# Designing a nanobody against a bacterial DNA methyltransferase

The target, a bacterial DNA methyltransferase or possibly one domain of it: MTKLYNLKRQKQTRRRLRRDRTKAEAILWSRLRNRQLGYKFRRQYGIGKYVVDFCCPSVKLVVELDGGIHNSPEQAIKDRRRQKFLEDLGLRVKRYLNKDVASNLDDVLKDLFKVCKDLSVGEE

The starting nanobody, numbered sequentially rather than by an antibody scheme: EVQLVESGGGLVQAGGFLRLSCELRGSTLGDYTTAWFRQAPGKEREFVAGMFEMKLYAEFVKGRFTISRDNAKSTVYLQMSSLKPEDTAIYFCARSPQDSFYLGPETFDYWGRGTQVTVSS

The two are predicted to dock like this:
């Protein structure tokens, strides 16, 4: 009972987080596509063994959407390993919370534009 | 038929430099990720550098090697400097039809025969 209940709760949490991430991805993509921010973004972009949510190749920027709650040390370790791998390839990694994309989109876009602009001045 | 032809390998002393070339015949560079891999004896083939809309380098070679391309010649280059004995390997050019940087060798559809680089101490 307790083990099965905990697995069921974890599955419901994963489903909710996946749904929220899918919504946030669609929202952000609707404002990134077609160079709307002045930069070309790719979505679901493969880099090594990872598929990143978005990439702007011209400034070597990776954008990742995040559920925001990390209750597990194991998840924190996995996130650091993923980020180190991408950074070791020379990529900048920027993370946004799914809720901020959904509820504070203009602030997310303003920050993302500033990051792209700063990276452009820093050259390739 | 697509062919990749590497050249420019050889024997150099540690600290030296080489320029590898990879000519794509029967195709253009435009829509393909191109990459250099290397394989030392008894080791697995490993990613060195790749290029499409950006340049990516394995951590162990960043700063010493520069990848570039000449679209008119359908040629990709690897400028190697500050060479170390550990860089001794066969260097392979490869092409992927994908517009992403999957670094596993299995994602590349065409390979050159390789060119030997030997760095003496």
């Amino acid at each position: 009972m307790t083990k099965l209940y905990n697995l069921k709760r974890q599955k419901q949490t994963r489903r909710r987080l996946r749904r929220d991430r899918t919504k946030a991805e669609a929202i952000l993509w609707s404002r990134l596509r077609n160079r709307q921010l002045g930069y070309k973004f790719r979505r679901q972009y493969g880099i090594g063994k990872y598929v990143v949510d978005f990439c702007c190749p011209s400034v070597k920027l990776v954008v990742e959407l995040d559920g925001g709650i990390h209750n597990s040390p194991e998840q924190a370790i996995k996130d650091r390993r993923r980020q180190k791998f991408l950074e070791d390839l020379g990529l900048r990694v920027k993370r946004y919370l799914n809720k901020d994309v959904a509820s504070n989109l203009d602030d997310v876009l303003k920050d993302l534009f500033k990051v792209c602009k700063d990276l452009s001045v820093g050259e390739e | 038929e697509v062919q990749l032809v590497e050249s420019g390998g050889g024997l150099v002393q540690a600290g030296g430099f080489l320029r590898l070339s990879c000519e794509l015949r029967g195709s253009t560079l435009g829509d393909y990720t191109t990459a250099w891999f290397r394989q030392a004896p008894g080791k697995e083939r490993e990613f060195v550098a790749g290029m499409f809309e950006m340049k990516l380098y394995a951590e162990f070679v960043k700063g010493r090697f520069t990848i570039s391309r000449d679209n008119a010649k359908s040629t990709v280059y690897l400028q190697m400097s500050s060479l170390k004995p550990e860089d001794t390997a066969i260097y392979f050019c490869a092409r992927s039809p994908q517009d992403s940087f999957y670094l596993g060798p299995e994602t590349f559809d065409y390979w050159g025969r390789g060119t030997q680089v030997t760095v003496s101490s």

Every structure and binding effect described here is computed, not measured.

## 1. p.Glu59Leu and p.Tyr102Phe

What follows from p.Glu59Leu in the binder's CDR2 together with p.Tyr102Phe in CDR3?

Prediction: The variant ranks better than the start and becomes the running best. Glu59 puts a negative charge beside Asp88 on a target helix, whereas leucine keeps the contact without the repulsion. Phe102, lacking tyrosine's hydroxyl, still lies against target Gly46 and also reaches the hydrophobic Val51. Either replacement could explain the gain.

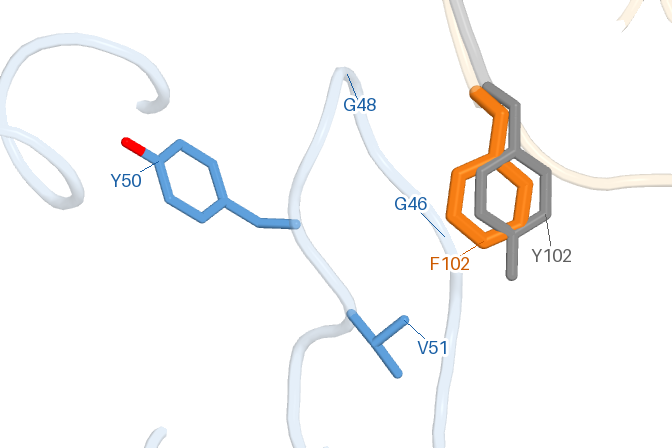
Binder p.Tyr102Phe near target Gly46, Gly48, Tyr50 and Val51, with the old side chain gray, the new one orange and target residues blue. Throughout, dashed lines are the polar contacts of just the one model drawn; the description keeps to bonds found in a majority of the models.

## 2. p.Leu56His and p.Phe102Gly

How does the binder fare with p.Leu56His in CDR2 and p.Phe102Gly?

Prediction: It scores far below the running best, with no reliable binding arrangement. Leu56 normally rests against target Leu89 and Leu91, and Phe102 covers Gly46 and Val51. A polar ring at one site and no side chain at the other probably weaken both hydrophobic contacts, though their effects cannot be separated.

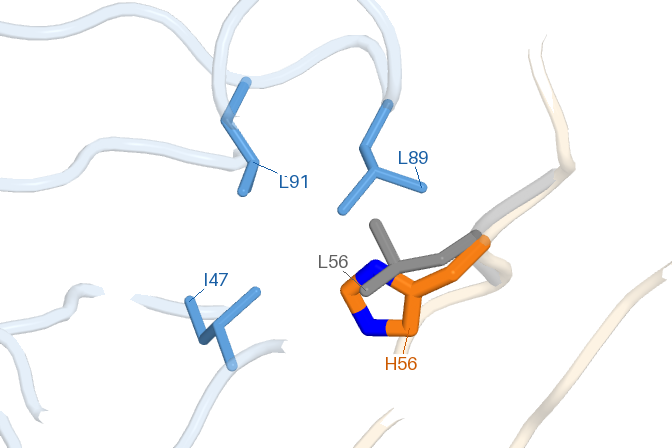
Binder p.Leu56His, overlaid on the earlier pose, near target Ile47, Leu89 and Leu91.

## 3. p.Met54Phe

What does p.Met54Phe do in CDR2?

Prediction: This variant is expected to be a much weaker binder, and its placement is uncertain. Met54 fits among target Pro57, Lys60 and Leu91. Phenylalanine is also hydrophobic, so the likely difficulty is shape: a rigid ring cannot bend as methionine does.

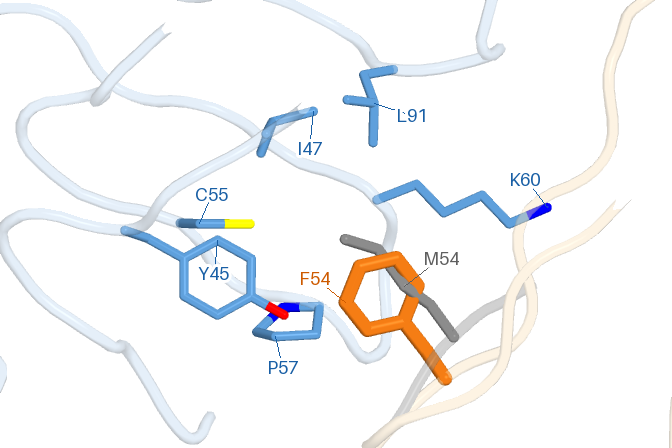
Binder p.Met54Phe among target Tyr45, Ile47, Cys55, Pro57, Lys60 and Leu91.

## 4. p.Ser100Asn and p.Gly104Gln

What happens when CDR3 takes p.Ser100Asn and p.Gly104Gln?

Prediction: The pair is predicted to improve binding, and both join the running best. Ser100 lies against target Gly46, while Asn100 meets Tyr45. Gly104 has no lasting contact, but the longer glutamine reaches target Lys49. Binder Glu53 also gains a hydrogen bond to Tyr45. The wider contact may explain the result, with neither replacement tested alone.

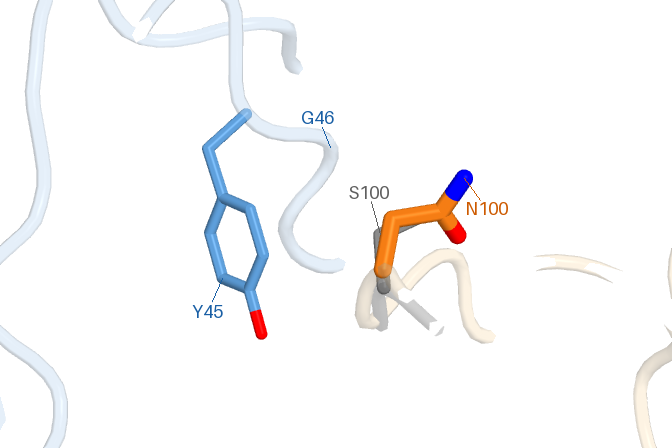
Binder p.Ser100Asn beside target Tyr45 and Gly46.

## 5. p.Leu56Arg

How does p.Leu56Arg compare with the running best?

Prediction: It ranks far worse, and no dependable pose emerges. Arginine brings a long, charged side chain to the spot where leucine meets target Leu89 and Leu91. These hydrocarbon neighbours cannot compensate a charge, which plausibly explains the loss.

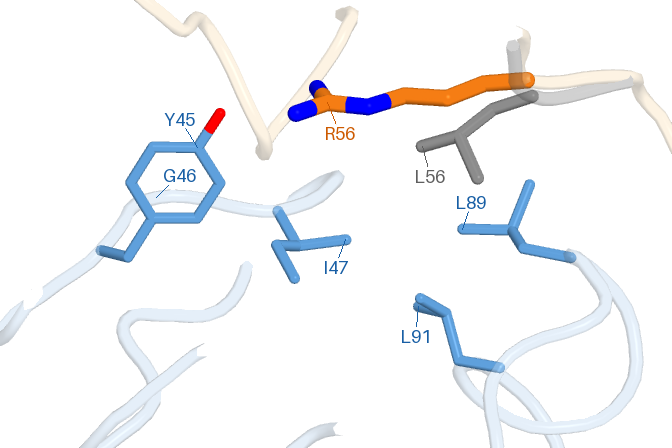
Binder p.Leu56Arg, overlaid on the earlier pose, near target Tyr45, Gly46, Ile47, Leu89 and Leu91.

## 6. p.Leu56Tyr

And what of an aromatic residue there, p.Leu56Tyr?

Prediction: The variant scores far below the running best and cannot be placed with confidence. Tyrosine is uncharged, so charge cannot be the whole story at this position. Its bulk and hydroxyl probably suit target Leu89 and Leu91 less well than a compact aliphatic side chain.

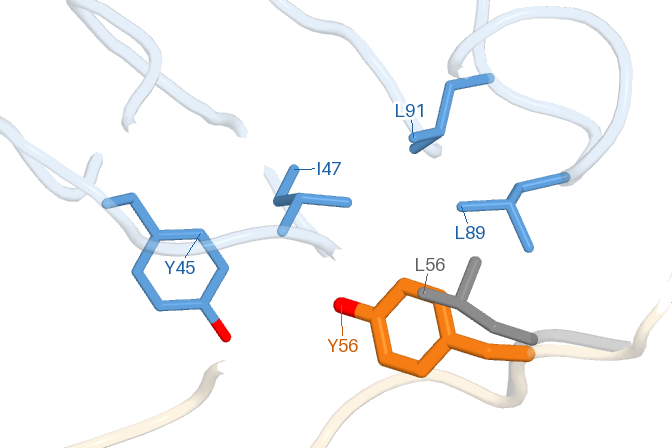
Binder p.Leu56Tyr, overlaid on the earlier pose, near target Tyr45, Ile47, Leu89 and Leu91.

## 7. p.Leu56Asn and p.Phe102Leu

Where does p.Leu56Asn combined with p.Phe102Leu leave the design?

Prediction: A much weaker binder is expected, with no trustworthy pose. Asparagine is close to leucine in size but offers a polar amide to target Leu89 and Leu91. Leu102 removes the ring that covers target Gly46 and Val51. Since other replacements of Leu56 are very costly alone, this variant says little about position 102.

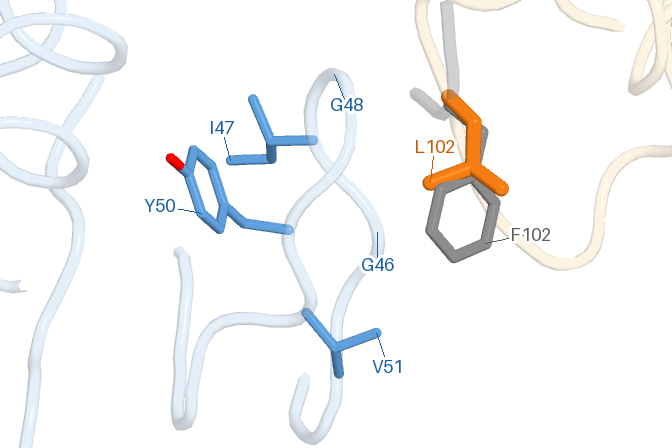
Binder p.Phe102Leu, overlaid on the earlier pose, near target Gly46, Ile47, Gly48, Tyr50 and Val51.

## 8. p.Leu59Asn

What is the effect of p.Leu59Asn?

Prediction: The variant ranks about the same, and the running best keeps leucine. Asn59 touches target Asp88 as Leu59 does, although binder Glu53 loses its hydrogen bond to target Tyr45. Position 59 apparently does not need a hydrophobic residue, since either neutral side chain serves.

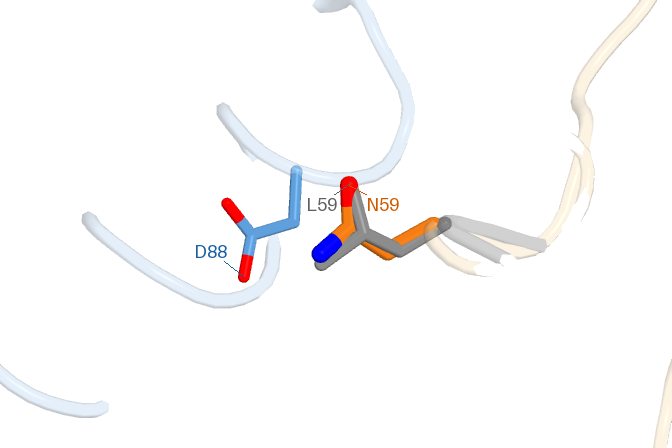
Binder p.Leu59Asn beside target Asp88.

## 9. p.Met54Gln and p.Gln104Gly

What comes of p.Met54Gln with the reversion p.Gln104Gly?

Prediction: Together they are predicted to impair binding severely, leaving the pose unresolved. Gln54 is flexible like methionine but brings a polar tip toward target Pro57, Lys60 and Leu91. Gly104 lacks the side chain that reaches target Lys49. Earlier designs dock with Gly104, so suspicion falls on Gln54, though it is not isolated.

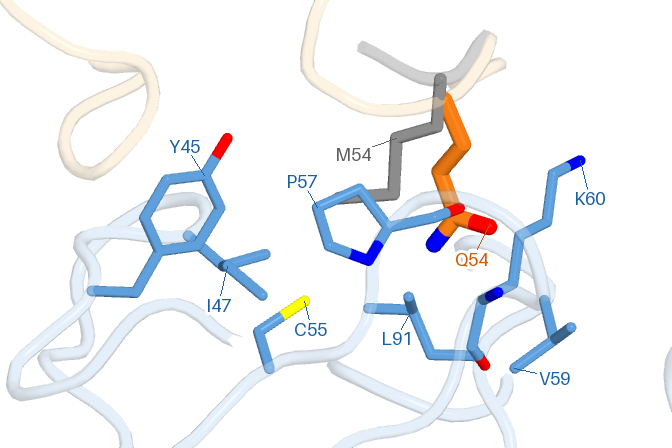
Binder p.Met54Gln, overlaid on the earlier pose, near target Tyr45, Ile47, Cys55, Pro57, Val59, Lys60 and Leu91.

## 10. p.Phe52Arg and p.Leu103Pro

How do p.Phe52Arg in CDR2 and p.Leu103Pro in CDR3 perform?

Prediction: The variant ranks far worse. Phe52 only grazes target Arg42 and Tyr45, whereas Arg52 sets a positive charge near Arg42. Leu103 forms a backbone hydrogen bond with target Gly48 and touches Leu89. Proline, which has no backbone NH, stays against Gly48 but loses both interactions. Other contacts shift, including a new backbone bond between binder Phe101 and target Ile47, but the gains apparently do not compensate. Either replacement could be responsible.

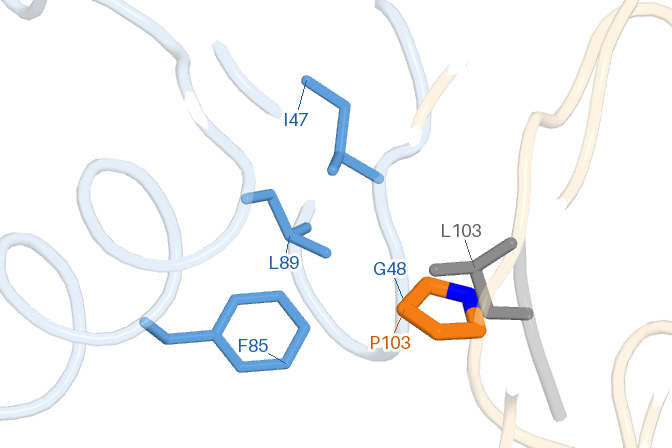
Binder p.Leu103Pro near target Ile47, Gly48, Phe85 and Leu89.

## 11. p.Asp99Val and p.Asn100Ala

What if CDR3 carries p.Asp99Val and p.Asn100Ala?

Prediction: This variant scores below the running best. Asp99 holds target Arg42 through a salt bridge and a backbone hydrogen bond, while valine merely brushes Arg42 and Tyr45. Ala100 lies against target Gly46 instead of Tyr45. Further along, binder Leu103 loses its bond to target Gly48, and Gln104 leaves Lys49. The missing charge pair is a plausible cause, but the replacements are not separated.

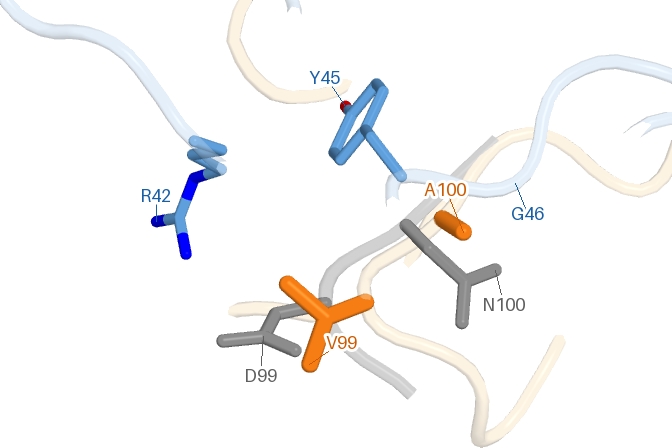
Binder p.Asp99Val and p.Asn100Ala near target Arg42, Tyr45 and Gly46.

## 12. p.Glu53Arg

What does a charge reversal in CDR2, p.Glu53Arg, bring?

Prediction: It is expected to give a weaker binder. Glu53 forms salt bridges with target Lys40 and Arg42, hydrogen bonds to Tyr45 and touches Pro57. Arginine keeps the Pro57 contact but presses its positive charge against Arg42. Binder Asp99 picks up a hydrogen bond to Tyr45, seemingly too little to offset trading attraction for repulsion.

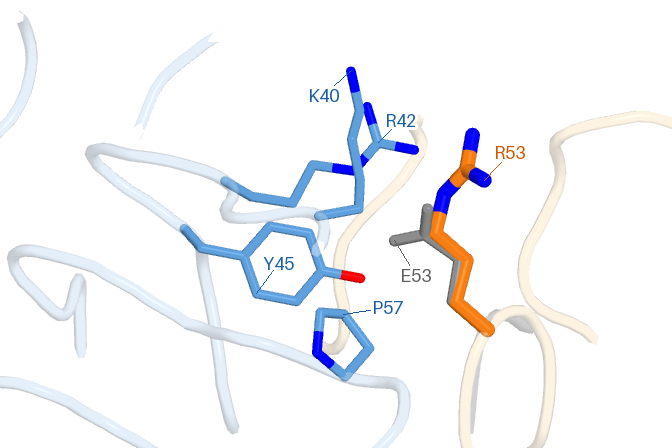
Binder p.Glu53Arg among target Lys40, Arg42, Tyr45 and Pro57.

## 13. p.Pro97Asn

How does the design respond to p.Pro97Asn near the start of CDR3?

Prediction: The variant ranks better and becomes the running best. Neither residue at position 97 makes a persistent target contact, so direct contacts do not explain this. Elsewhere, the binder's framework Phe47 now meets target Leu89, Met54 reaches target Tyr45, and Leu56 reaches target Ile47. Removing proline's backbone constraint may let the binder settle more closely.

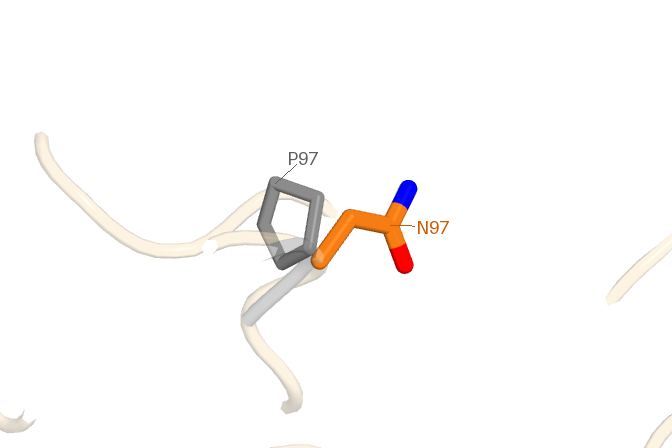
Binder p.Pro97Asn, with no target residue close enough to be drawn.

## 14. p.Phe101Ser and p.Phe102Trp

What results from p.Phe101Ser alongside p.Phe102Trp?

Prediction: The combination is predicted to impair binding greatly. Phe101 lies against target Tyr45 and Ile47 while its backbone hydrogen bonds with Gly46 and Gly48. Ser101 keeps only a faint touch on Gly46. Trp102 hydrogen bonds to Tyr45 but gives up Phe102's contacts with Gly46, Lys49 and Val51. Shrinking one side chain and enlarging its neighbour probably unseats the loop, though neither can be blamed alone.

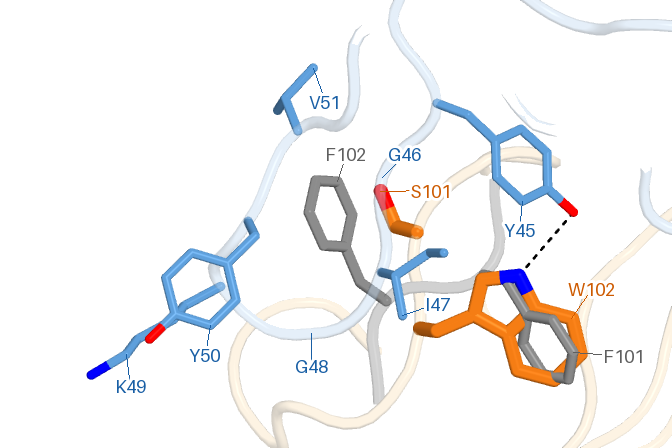
Binder p.Phe101Ser and p.Phe102Trp along target Tyr45, Gly46, Ile47, Gly48, Lys49, Tyr50 and Val51.

## 15. p.Phe52Glu

How does p.Phe52Glu fare?

Prediction: It scores below the running best. Phe52 by now rests against target Tyr45. Glu52 instead hydrogen bonds to that tyrosine and forms a salt bridge with Arg42, but binder Glu53 and Met54 lose their Tyr45 contacts, and binder Phe47 leaves target Leu89. The new polar interactions appear to be worth less than the contacts they displace.

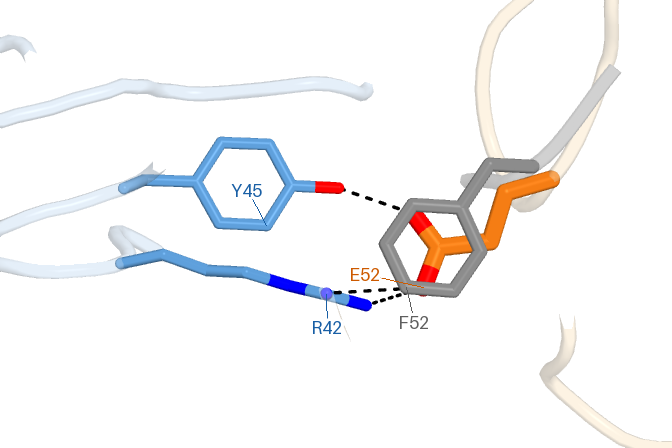
Binder p.Phe52Glu beside target Arg42 and Tyr45.

## What this target wants

The best design overall is variant 13, which carries p.Glu59Leu, p.Pro97Asn, p.Ser100Asn, p.Tyr102Phe and p.Gly104Gln. It ranks far better than the start, with a confidently predicted interface.

Its sequence: EVQLVESGGGLVQAGGFLRLSCELRGSTLGDYTTAWFRQAPGKEREFVAGMFEMKLYALFVKGRFTISRDNAKSTVYLQMSSLKPEDTAIYFCARSNQDNFFLQPETFDYWGRGTQVTVSS

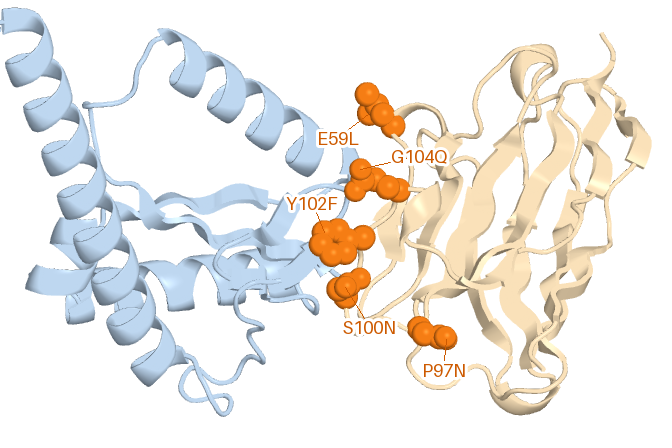
The whole final complex, with the target pale blue, the binder pale orange and side chains that differ from the start as orange spheres.

In CDR2, the predictions favor a flexible, nonpolar methionine at 54 and a compact leucine at 56, against the patch around target Ile47, Pro57, Leu89 and Leu91. Every variant altering either residue ranks far worse. They also favor acidic Glu53 and Asp99 facing the target's basic Lys40 and Arg42, and Phe52 against Tyr45. Beside target Asp88, neutral leucine or asparagine serves at binder position 59.

In CDR3, the favored arrangement has Phe101, Phe102 and Leu103 along target residues 45 to 51, with backbone hydrogen bonds to Gly46 and Gly48. Asn100 and Gln104 flank them, although the evidence for all these residues comes from paired replacements. Asparagine is preferred to proline at 97, apparently for an indirect reason.

The predictions argue against bulky or polar residues at binder positions 54 and 56, positive charge near target Arg42, and sacrificing established packing for an extra salt bridge. More tentatively, they disfavor proline at 103 and negative charge beside target Asp88.